User: The target is EthD, an ethyl tert-butyl ether degradation protein from Hydrocarboniphaga effusa, or possibly one domain of it: MTQASQFEIHMFMAVARVARGGRFPVGEHHPMLVLLRQHAGSDHDFDAAEIAVLRGGWTEIDFTKAGTLPPEAAEQTDEPFASCYAEALRDGSSLMVYDTIVEPKPAEKKAQSPEHPH

The starting nanobody is: QVQLQESGGGLVQAGGSLRLSCAASGNISFIFRQGWYRQAPGKEREFVASISANGVIKYADSVKGRFTISRDNAKNTVYLQMNSLKPEDTAVYYCAVKAFDPSGNFYEYQYWGQGTQVTVSS

This is the structural model for those sequences.
Amino acid sequence: MTQASQFEIHMFMAVARVARGGRFPVGEHHPMLVLLRQHAGSDHDFDAAEIAVLRGGWTEIDFTKAGTLPPEAAEQTDEPFASCYAEALRDGSSLMVYDTIVEPKPAEKKAQSPEHPH
Amino acid sequence: QVQLQESGGGLVQAGGSLRLSCAASGNISFIFRQGWYRQAPGKEREFVASISANGVIKYADSVKGRFTISRDNAKNTVYLQMNSLKPEDTAVYYCAVKAFDPSGNFYEYQYWGQGTQVTVSS
């Protein structure tokens, strides 16, 4: 085990809107995985996850689930996950953005939606 | 849970074309690989083509140049355009999806369709 017990990778499932054009047209909504290097045993850092997504050129971020990856995740060889995992360990965060387009939530329904704790 | 619905199989003469479709439904936002496998009678299931979450495409050597995988990202539907079909392409074609289970502990799962028969007559 080369990674000390001090760090682990937290994974956040999210949908976000393209704010800065490039790979995708501005305004599309895409699912993504946000991988963050966090201290072992810490709570999921949704604030840091949001910052990583914003830095990536995304906005209107809707987190749907979070979890801590087990140590065995380091043994995955499937791309693009393996590269994103390595990047998160090296740089602190990584985004794995899906080509799939999703429909944005209707604005009027947000007032009734279940609240997500942050 | 992801459910897969294949369509487009059938009987075709050698040299002909078919287009297979695979519509994914259920919790489809976190599928990280979609593709096609095939199994001829008495043989092992073999890889045909795949497309990753970020658009990277792979083909088996035996189909490269004749088959084209594509994806309608808005519909979560994957297609396999099969041209210049040969009798050796006769098989049941299975749609496959690799995804994290968002209701579980982020385990990766491979889901299979029911299969669609492709028969290429000489």
């Amino acid at each position: 085990m080369t990674q000390a017990s001090q760090f682990e990778i937290h994974m956040f499932m999210a949908v976000a809107r393209v704010a800065r054009g490039g790979r995708f047209p501005v305004g599309e909504h895409h699912p993504m995985l946000v991988l963050l290097r966090q201290h072992a045993g810490s709570d999921h850092d949704f604030d840091a996850a949001e910052i990583a997504v914003l830095r990536g050129g995304w906005t209107e971020i809707d987190f749907t689930k979070a979890g801590t990856l087990p140590p065995e995740a380091a043994e995955q060889t499937d791309e693009p996950f393996a590269s994103c995992y390595a990047e998160a360990l090296r740089d602190g965060s990584s985004l794995m953005v899906y080509d799939t387009i999703v429909e944005p939530k209707p604005a009027e329904k947000k007032a009734q939606s279940p609240e997500h704790p942050h | 849970q992801v459910q897969l619905q294949e369509s487009g199989g059938g009987l075709v003469q050698a040299g002909g074309s078919l287009r297979l479709s695979c519509a994914a439904s259920g919790n489809i936002s976190f599928i990280f690989r979609q593709g096609w496998y095939r199994q001829a009678p008495g043989k092992e299931r073999e890889f045909v083509a795949s497309i990753s979450a970020n658009g990277v495409i792979k083909y088996a050597d035996s189909v490269k140049g004749r088959f084209t995988i594509s994806r309608d990202n808005a519909k979560n539907t994957v297609y396999l355009q099969m041209n210049s079909l040969k009798p050796e392409d006769t098989a049941v074609y299975y749609c496959a999806v690799k995804a994290f289970d968002p209701s579980g502990n982020f385990y990766e799962y491979q889901y299979w369709g029911q299969g669609t028969q492709v028969t290429v007559s000489s």

How does it sit?

Model: These structures and binding effects are a model's predictions, presumably sensible but not measured. Numbering is sequential along each chain, with no antibody scheme.

The binder's F30 in CDR1 and F100 and F106 in CDR3 cover a hydrophobic patch around the target's strand residues M11, M13 and L33. CDR2 meets the target's Y98 and D99, and the binder's K98 forms a salt bridge with target D78.

User: Would I regret ordering S29A/A53D/F100P?

Model: No, predicted binding improves greatly, making this the running best. The pose shifts. In CDR2, D53 hydrogen-bonds to target T100 and the backbone of D99 and T100, using a carboxylate that alanine lacks. A29 stays against target P31, while P100 trades target M11 and F81 for M13. The new bonds plausibly help, though the three mutations share the credit.

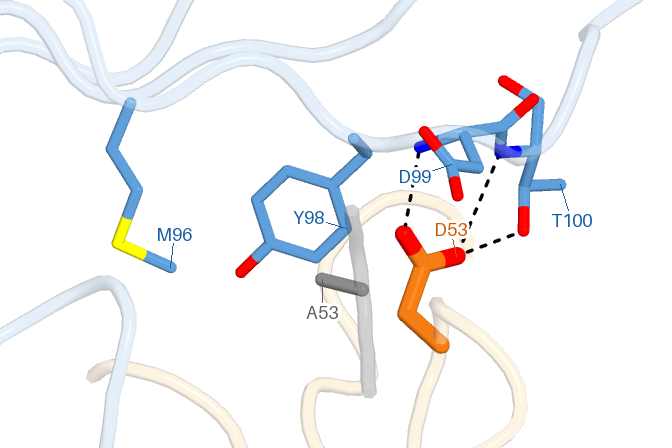
A53D near target Y98, D99 and T100, with the old side chain gray, the new one orange and target residues blue. Dashes in these pictures mark polar contacts in a single prediction; the description keeps to bonds found in a majority of the models.

User: Consider I31D/N54H. Does it raise, lower or preserve binding?

Model: It lowers predicted binding sharply. D31, like the isoleucine, only grazes target Y98. H54 gains hydrogen bonds to target R23 and the V97 backbone, but the binder's D53 loses its bond to the T100 backbone. The new bonds may come at the expense of a better arrangement.

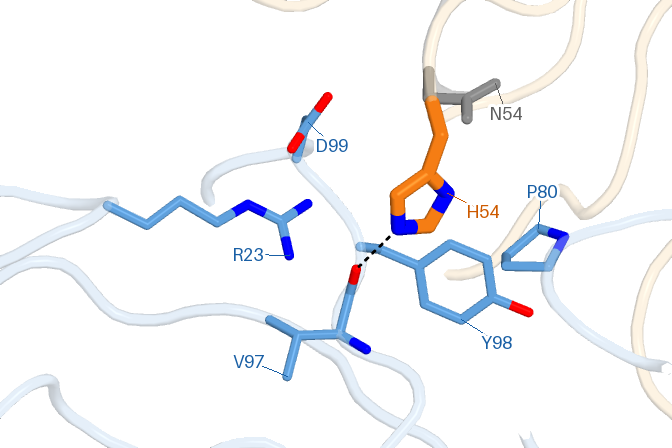
N54H with target R23, P80 and V97.

User: Does N54L/F106I improve affinity?

Model: No, predicted affinity drops steeply, and the model cannot place the binder reliably. N54 makes little contact, whereas F106 rests against target L33 and F81. Losing that ring is a reasonable suspect, but there are no dependable new contacts to check.

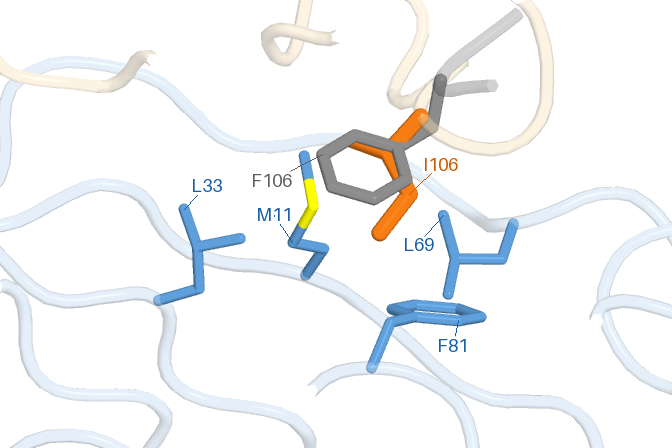
F106I with target M11, L33 and F81.

User: What does A29F/D53I/P100V do to binding?

Model: Decline, predicted to be large. The binder adopts another pose: F29 leaves target P31 for M11, M13 and L33, V100 moves to Y98, and I53 lands by V15, T64 and V102. Isoleucine cannot make the aspartate's side-chain hydrogen bonds, which may help unseat the binder.

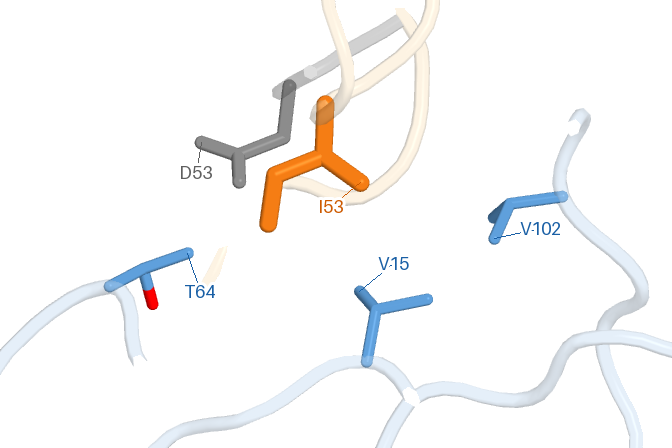
D53I with target V15, T64 and V102, the old binder laid onto the new pose.

User: Does F32L/Y107L/E108F make the association less stable?

Model: No, the predicted association is far more stable, and this becomes the running best. In CDR3, E108 has no lasting contact, but F108 reaches target L33 and F81 and bonds through its backbone to Q76. L107 extends beyond the tyrosine's contact with target Q76 to P70, E72 and A73. L32 keeps only target D78, giving up P80 and M96. The wider hydrophobic coverage by CDR3 probably drives the gain.

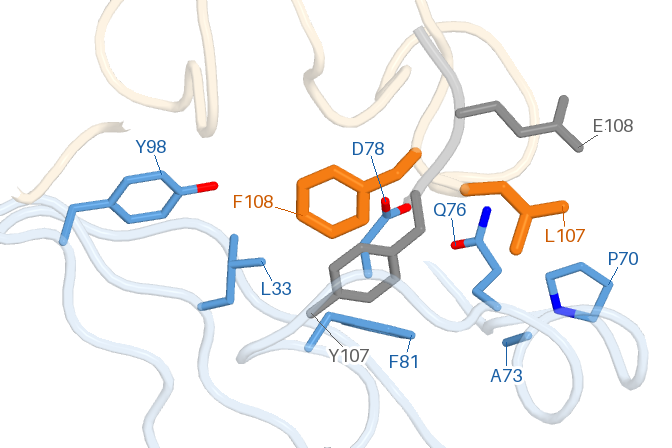
Y107L/E108F with target L33, P70, A73, Q76 and F81, the old binder laid onto the new pose.

User: Give me a call on L32N/D53S/F108E: keep, cut or indifferent?

Model: Cut; predicted binding is much worse. N32 gains a hydrogen bond to target Y98, but S53 loses the bonds to D99 and T100, and E108 loses its hold on L33, F81 and Q76. A charged side chain seems ill suited to that greasy site.

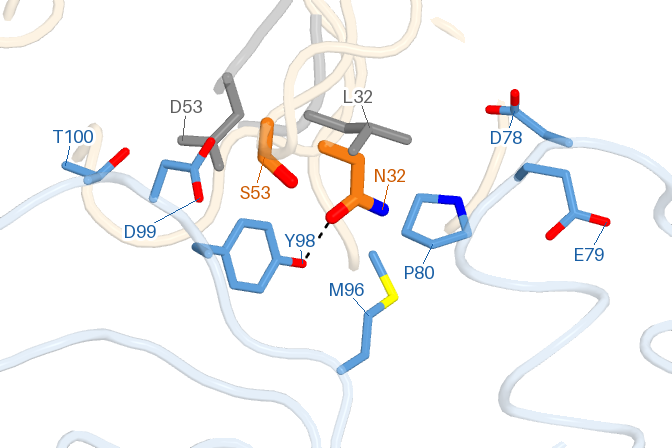
D53S/L32N with target D78, Y98, D99 and T100.

User: Is L32Y/P102V/N105I an order I'd regret?

Model: Probably; predicted binding falls a long way. Y32 swaps target D78 for M96 and Y98, V102 keeps the proline's contacts with M13 and K65, and I105 lets go of P70. The binder's A29, F30 and L107 each lose a contact too, suggesting that both loops sit less snugly.

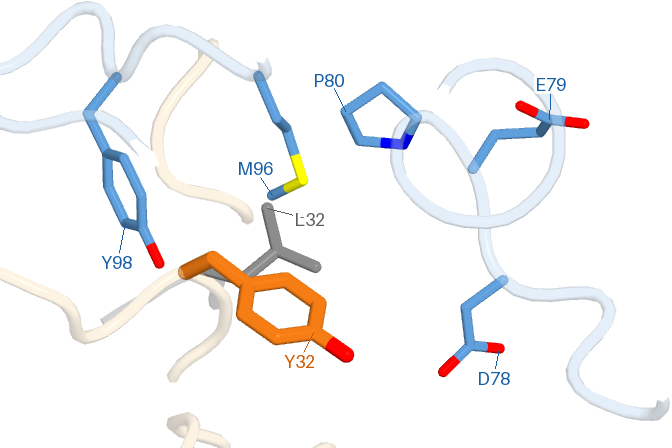
L32Y with target D78, M96 and Y98.

User: Which way does F30V/I31L/L107R move binding?

Model: Far down in the prediction, with no trustworthy placement. F30 spans target M13, P31, M32, L33 and Y98, a reach valine is unlikely to match. Arginine also brings a charge to the leucine's site by target P70 and A73. Either could matter more than the change at the peripheral I31.

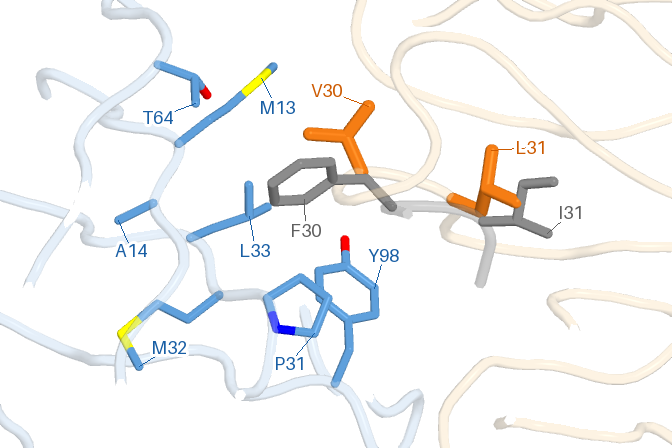
F30V/I31L with target M13, P31, L33 and Y98.

User: Is affinity any higher with N105F/F106N?

Model: No, computed affinity is much lower. N105 touches target P70, and F106 now lies across M11, M13 and the K65 to G67 stretch. Neither replacement holds a contact, so a ring one position earlier apparently cannot stand in for F106.

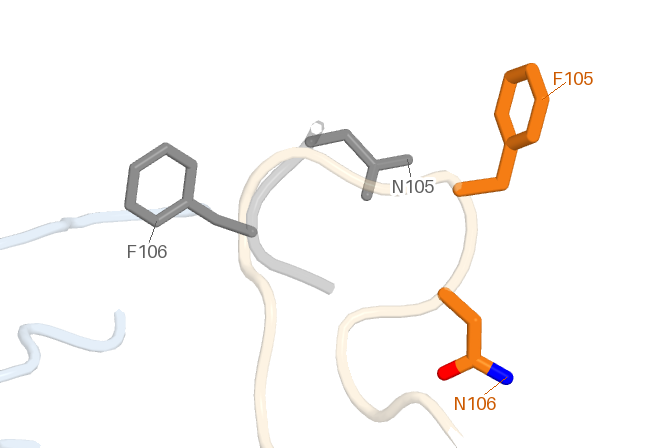
F106N/N105F, the old binder laid onto the new pose, with no target residue close enough to draw.

User: A verdict on the effect of F106Y/F108L?

Model: Decline, a clear one in the prediction. Y106 keeps the phenylalanine's contacts and adds a hydrogen bond to the target's A66 backbone. L108 retains target Q76 and F81 and touches D78, but misses L33. Its shorter reach may be the cost, or the tyrosine hydroxyl may be awkward to bury.

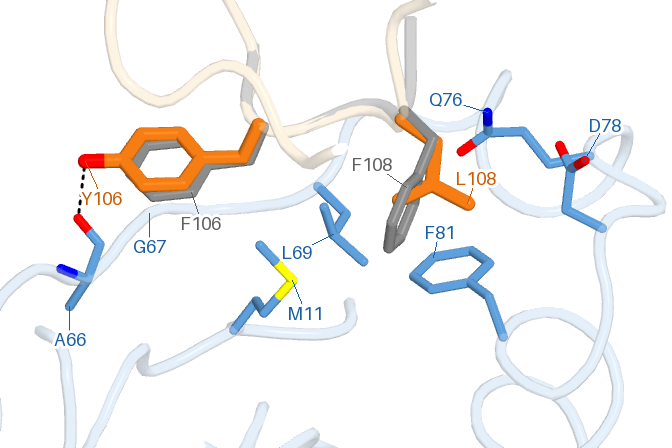
F106Y/F108L with target M11, A66, Q76 and F81.

User: Does L32P/D53Y/F106L destabilize the complex?

Model: Yes, severely in the model, which finds no convincing pose. Tyrosine replaces the compact aspartate bonded to target T100, leucine replaces the ring over M11 and M13, and proline constrains the CDR1 backbone near target D78. Any of these could be responsible.

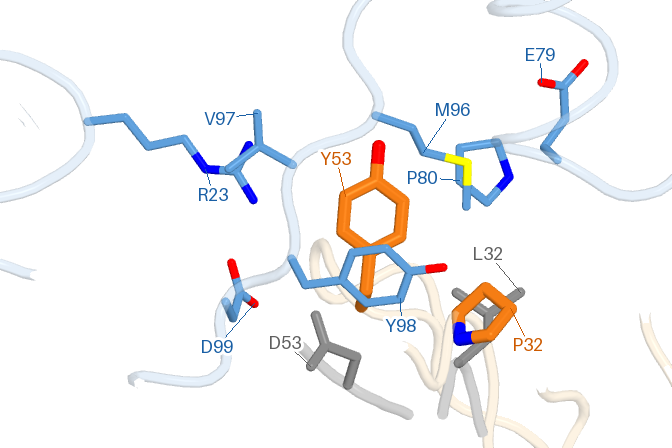
D53Y/L32P with target P80, M96, Y98 and D99.

User: Keep or cut L32Y/P100K/L107H?

Model: Cut; predicted binding is far weaker and the placement is uncertain. P100 only brushes target M11, M13 and Y98, but lysine would bring a charge near that hydrophobic patch. Histidine may suit target P70 and A73 less than leucine does, and tyrosine adds bulk by D78.

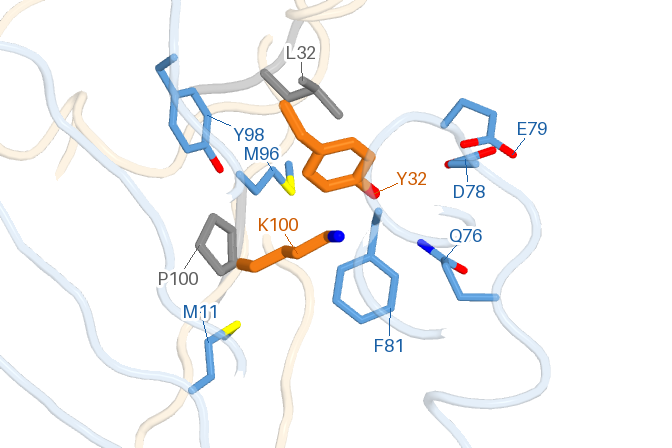
L32Y/P100K with target M11, D78, F81 and Y98.

User: Would ordering L32H/L107N/F108V be a mistake?

Model: Probably, as predicted binding worsens greatly. H32 leaves target D78 for F81, M96 and Y98, hydrogen-bonding to the last. However, N107 retains only target P70, and V108 loses L33 while keeping F81 and the Q76 bond. The CDR1 gains seem unable to offset the thinner CDR3 contact.

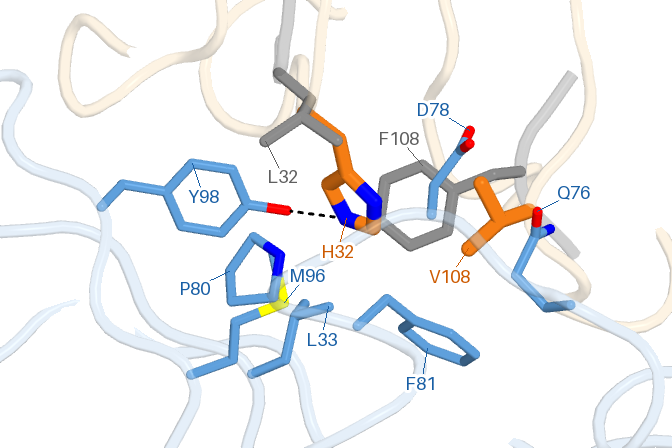
L32H/F108V with target L33, F81, M96 and Y98.

User: Take F30L/L32F/P100I. Is binding raised, lowered or preserved?

Model: Lowered greatly in the prediction, with no reliable pose. All three stay hydrophobic, so shape may be the issue. Leucine lacks F30's broad face against target M13, L33 and Y98, F32 adds bulk by D78, and isoleucine removes proline's restraint on CDR3.

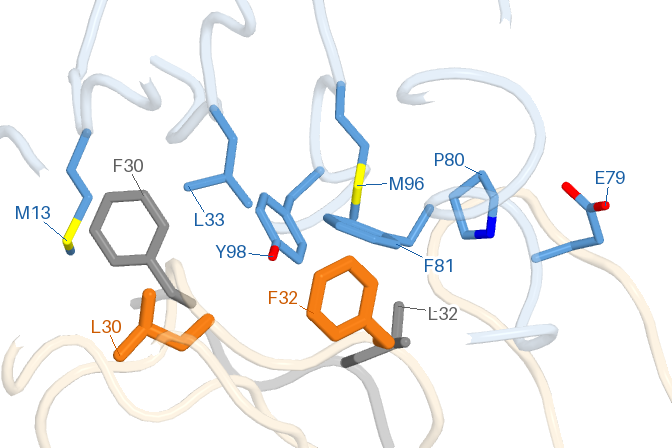
F30L/L32F with target M13, L33, F81 and Y98.

User: Can you tell me whether I28T/G104R improves affinity?

Model: Yes, predicted affinity clearly improves, and this is the new running best. Neither position holds a target contact before or after. Elsewhere, the binder's F108 settles against target Q76 and P102 leaves M13. These small changes don't explain the gain.

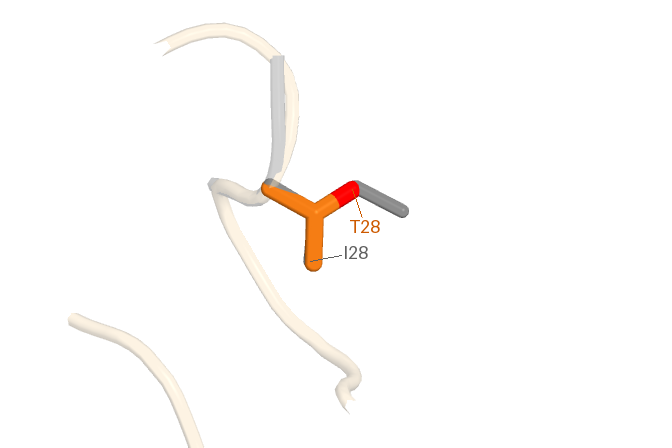
I28T, with no target residue close enough to draw.

User: Sum up D53S/L107G/F108E.

Model: Decline, and the model makes it a large one. S53 loses the bonds to target D99 and T100, G107 merely skims Q76, and E108 holds no contact. The pose shifts, probably because CDR2 and CDR3 lose their footholds together.

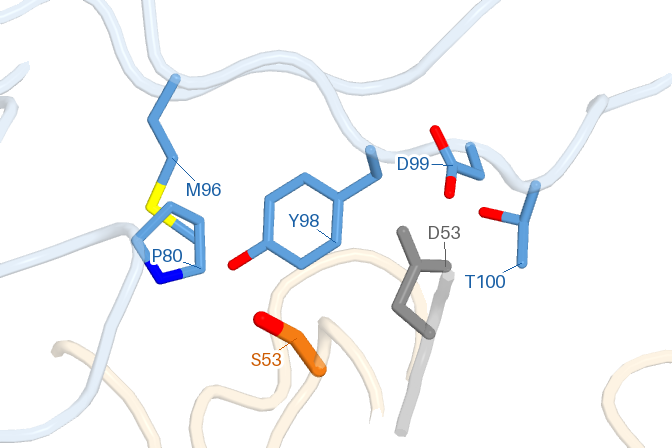
D53S with target Y98, D99 and T100.

User: Which design is best overall?

Model: The one carrying I28T/S29A/F32L/A53D/F100P/G104R/Y107L/E108F. It is predicted to bind far better than the start, with a confidently modelled interface: QVQLQESGGGLVQAGGSLRLSCAASGNTAFILRQGWYRQAPGKEREFVASISDNGVIKYADSVKGRFTISRDNAKNTVYLQMNSLKPEDTAVYYCAVKAPDPSRNFLFYQYWGQGTQVTVSS

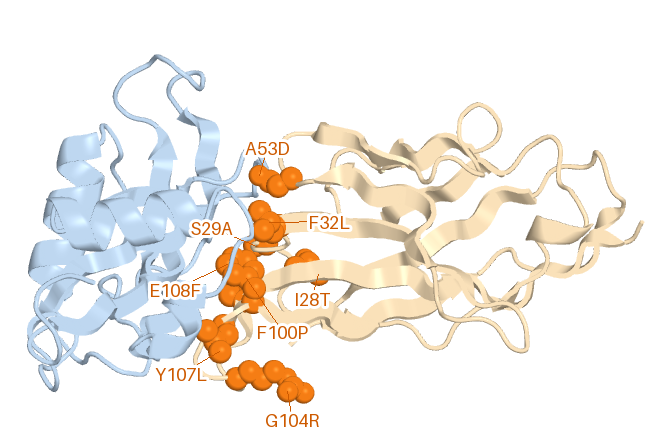
The final complex, with the target pale blue, the binder pale orange and side chains that differ from the start as orange spheres.

User: What does this target want from a binder?

Model: The predictions favor three phenylalanines on its hydrophobic surface: F30 against target M13, L33 and Y98, F106 across M11, M13 and K65 to G67, and F108 against L33 and F81. They also favor a nonpolar side chain like L107 beside target P70 and A73.

Around that core, they favor D53 hydrogen-bonding to target T100 and the neighboring backbone, despite the like charge of D99. The binder's R33 and K98 supply positive partners for target D78.

They disfavor variants that shrink the three rings, put polar or charged residues at binder positions 106 to 108, or replace D53 or L32, even when new hydrogen bonds appear elsewhere. Since every variant combines mutations, each single-position preference remains an inference.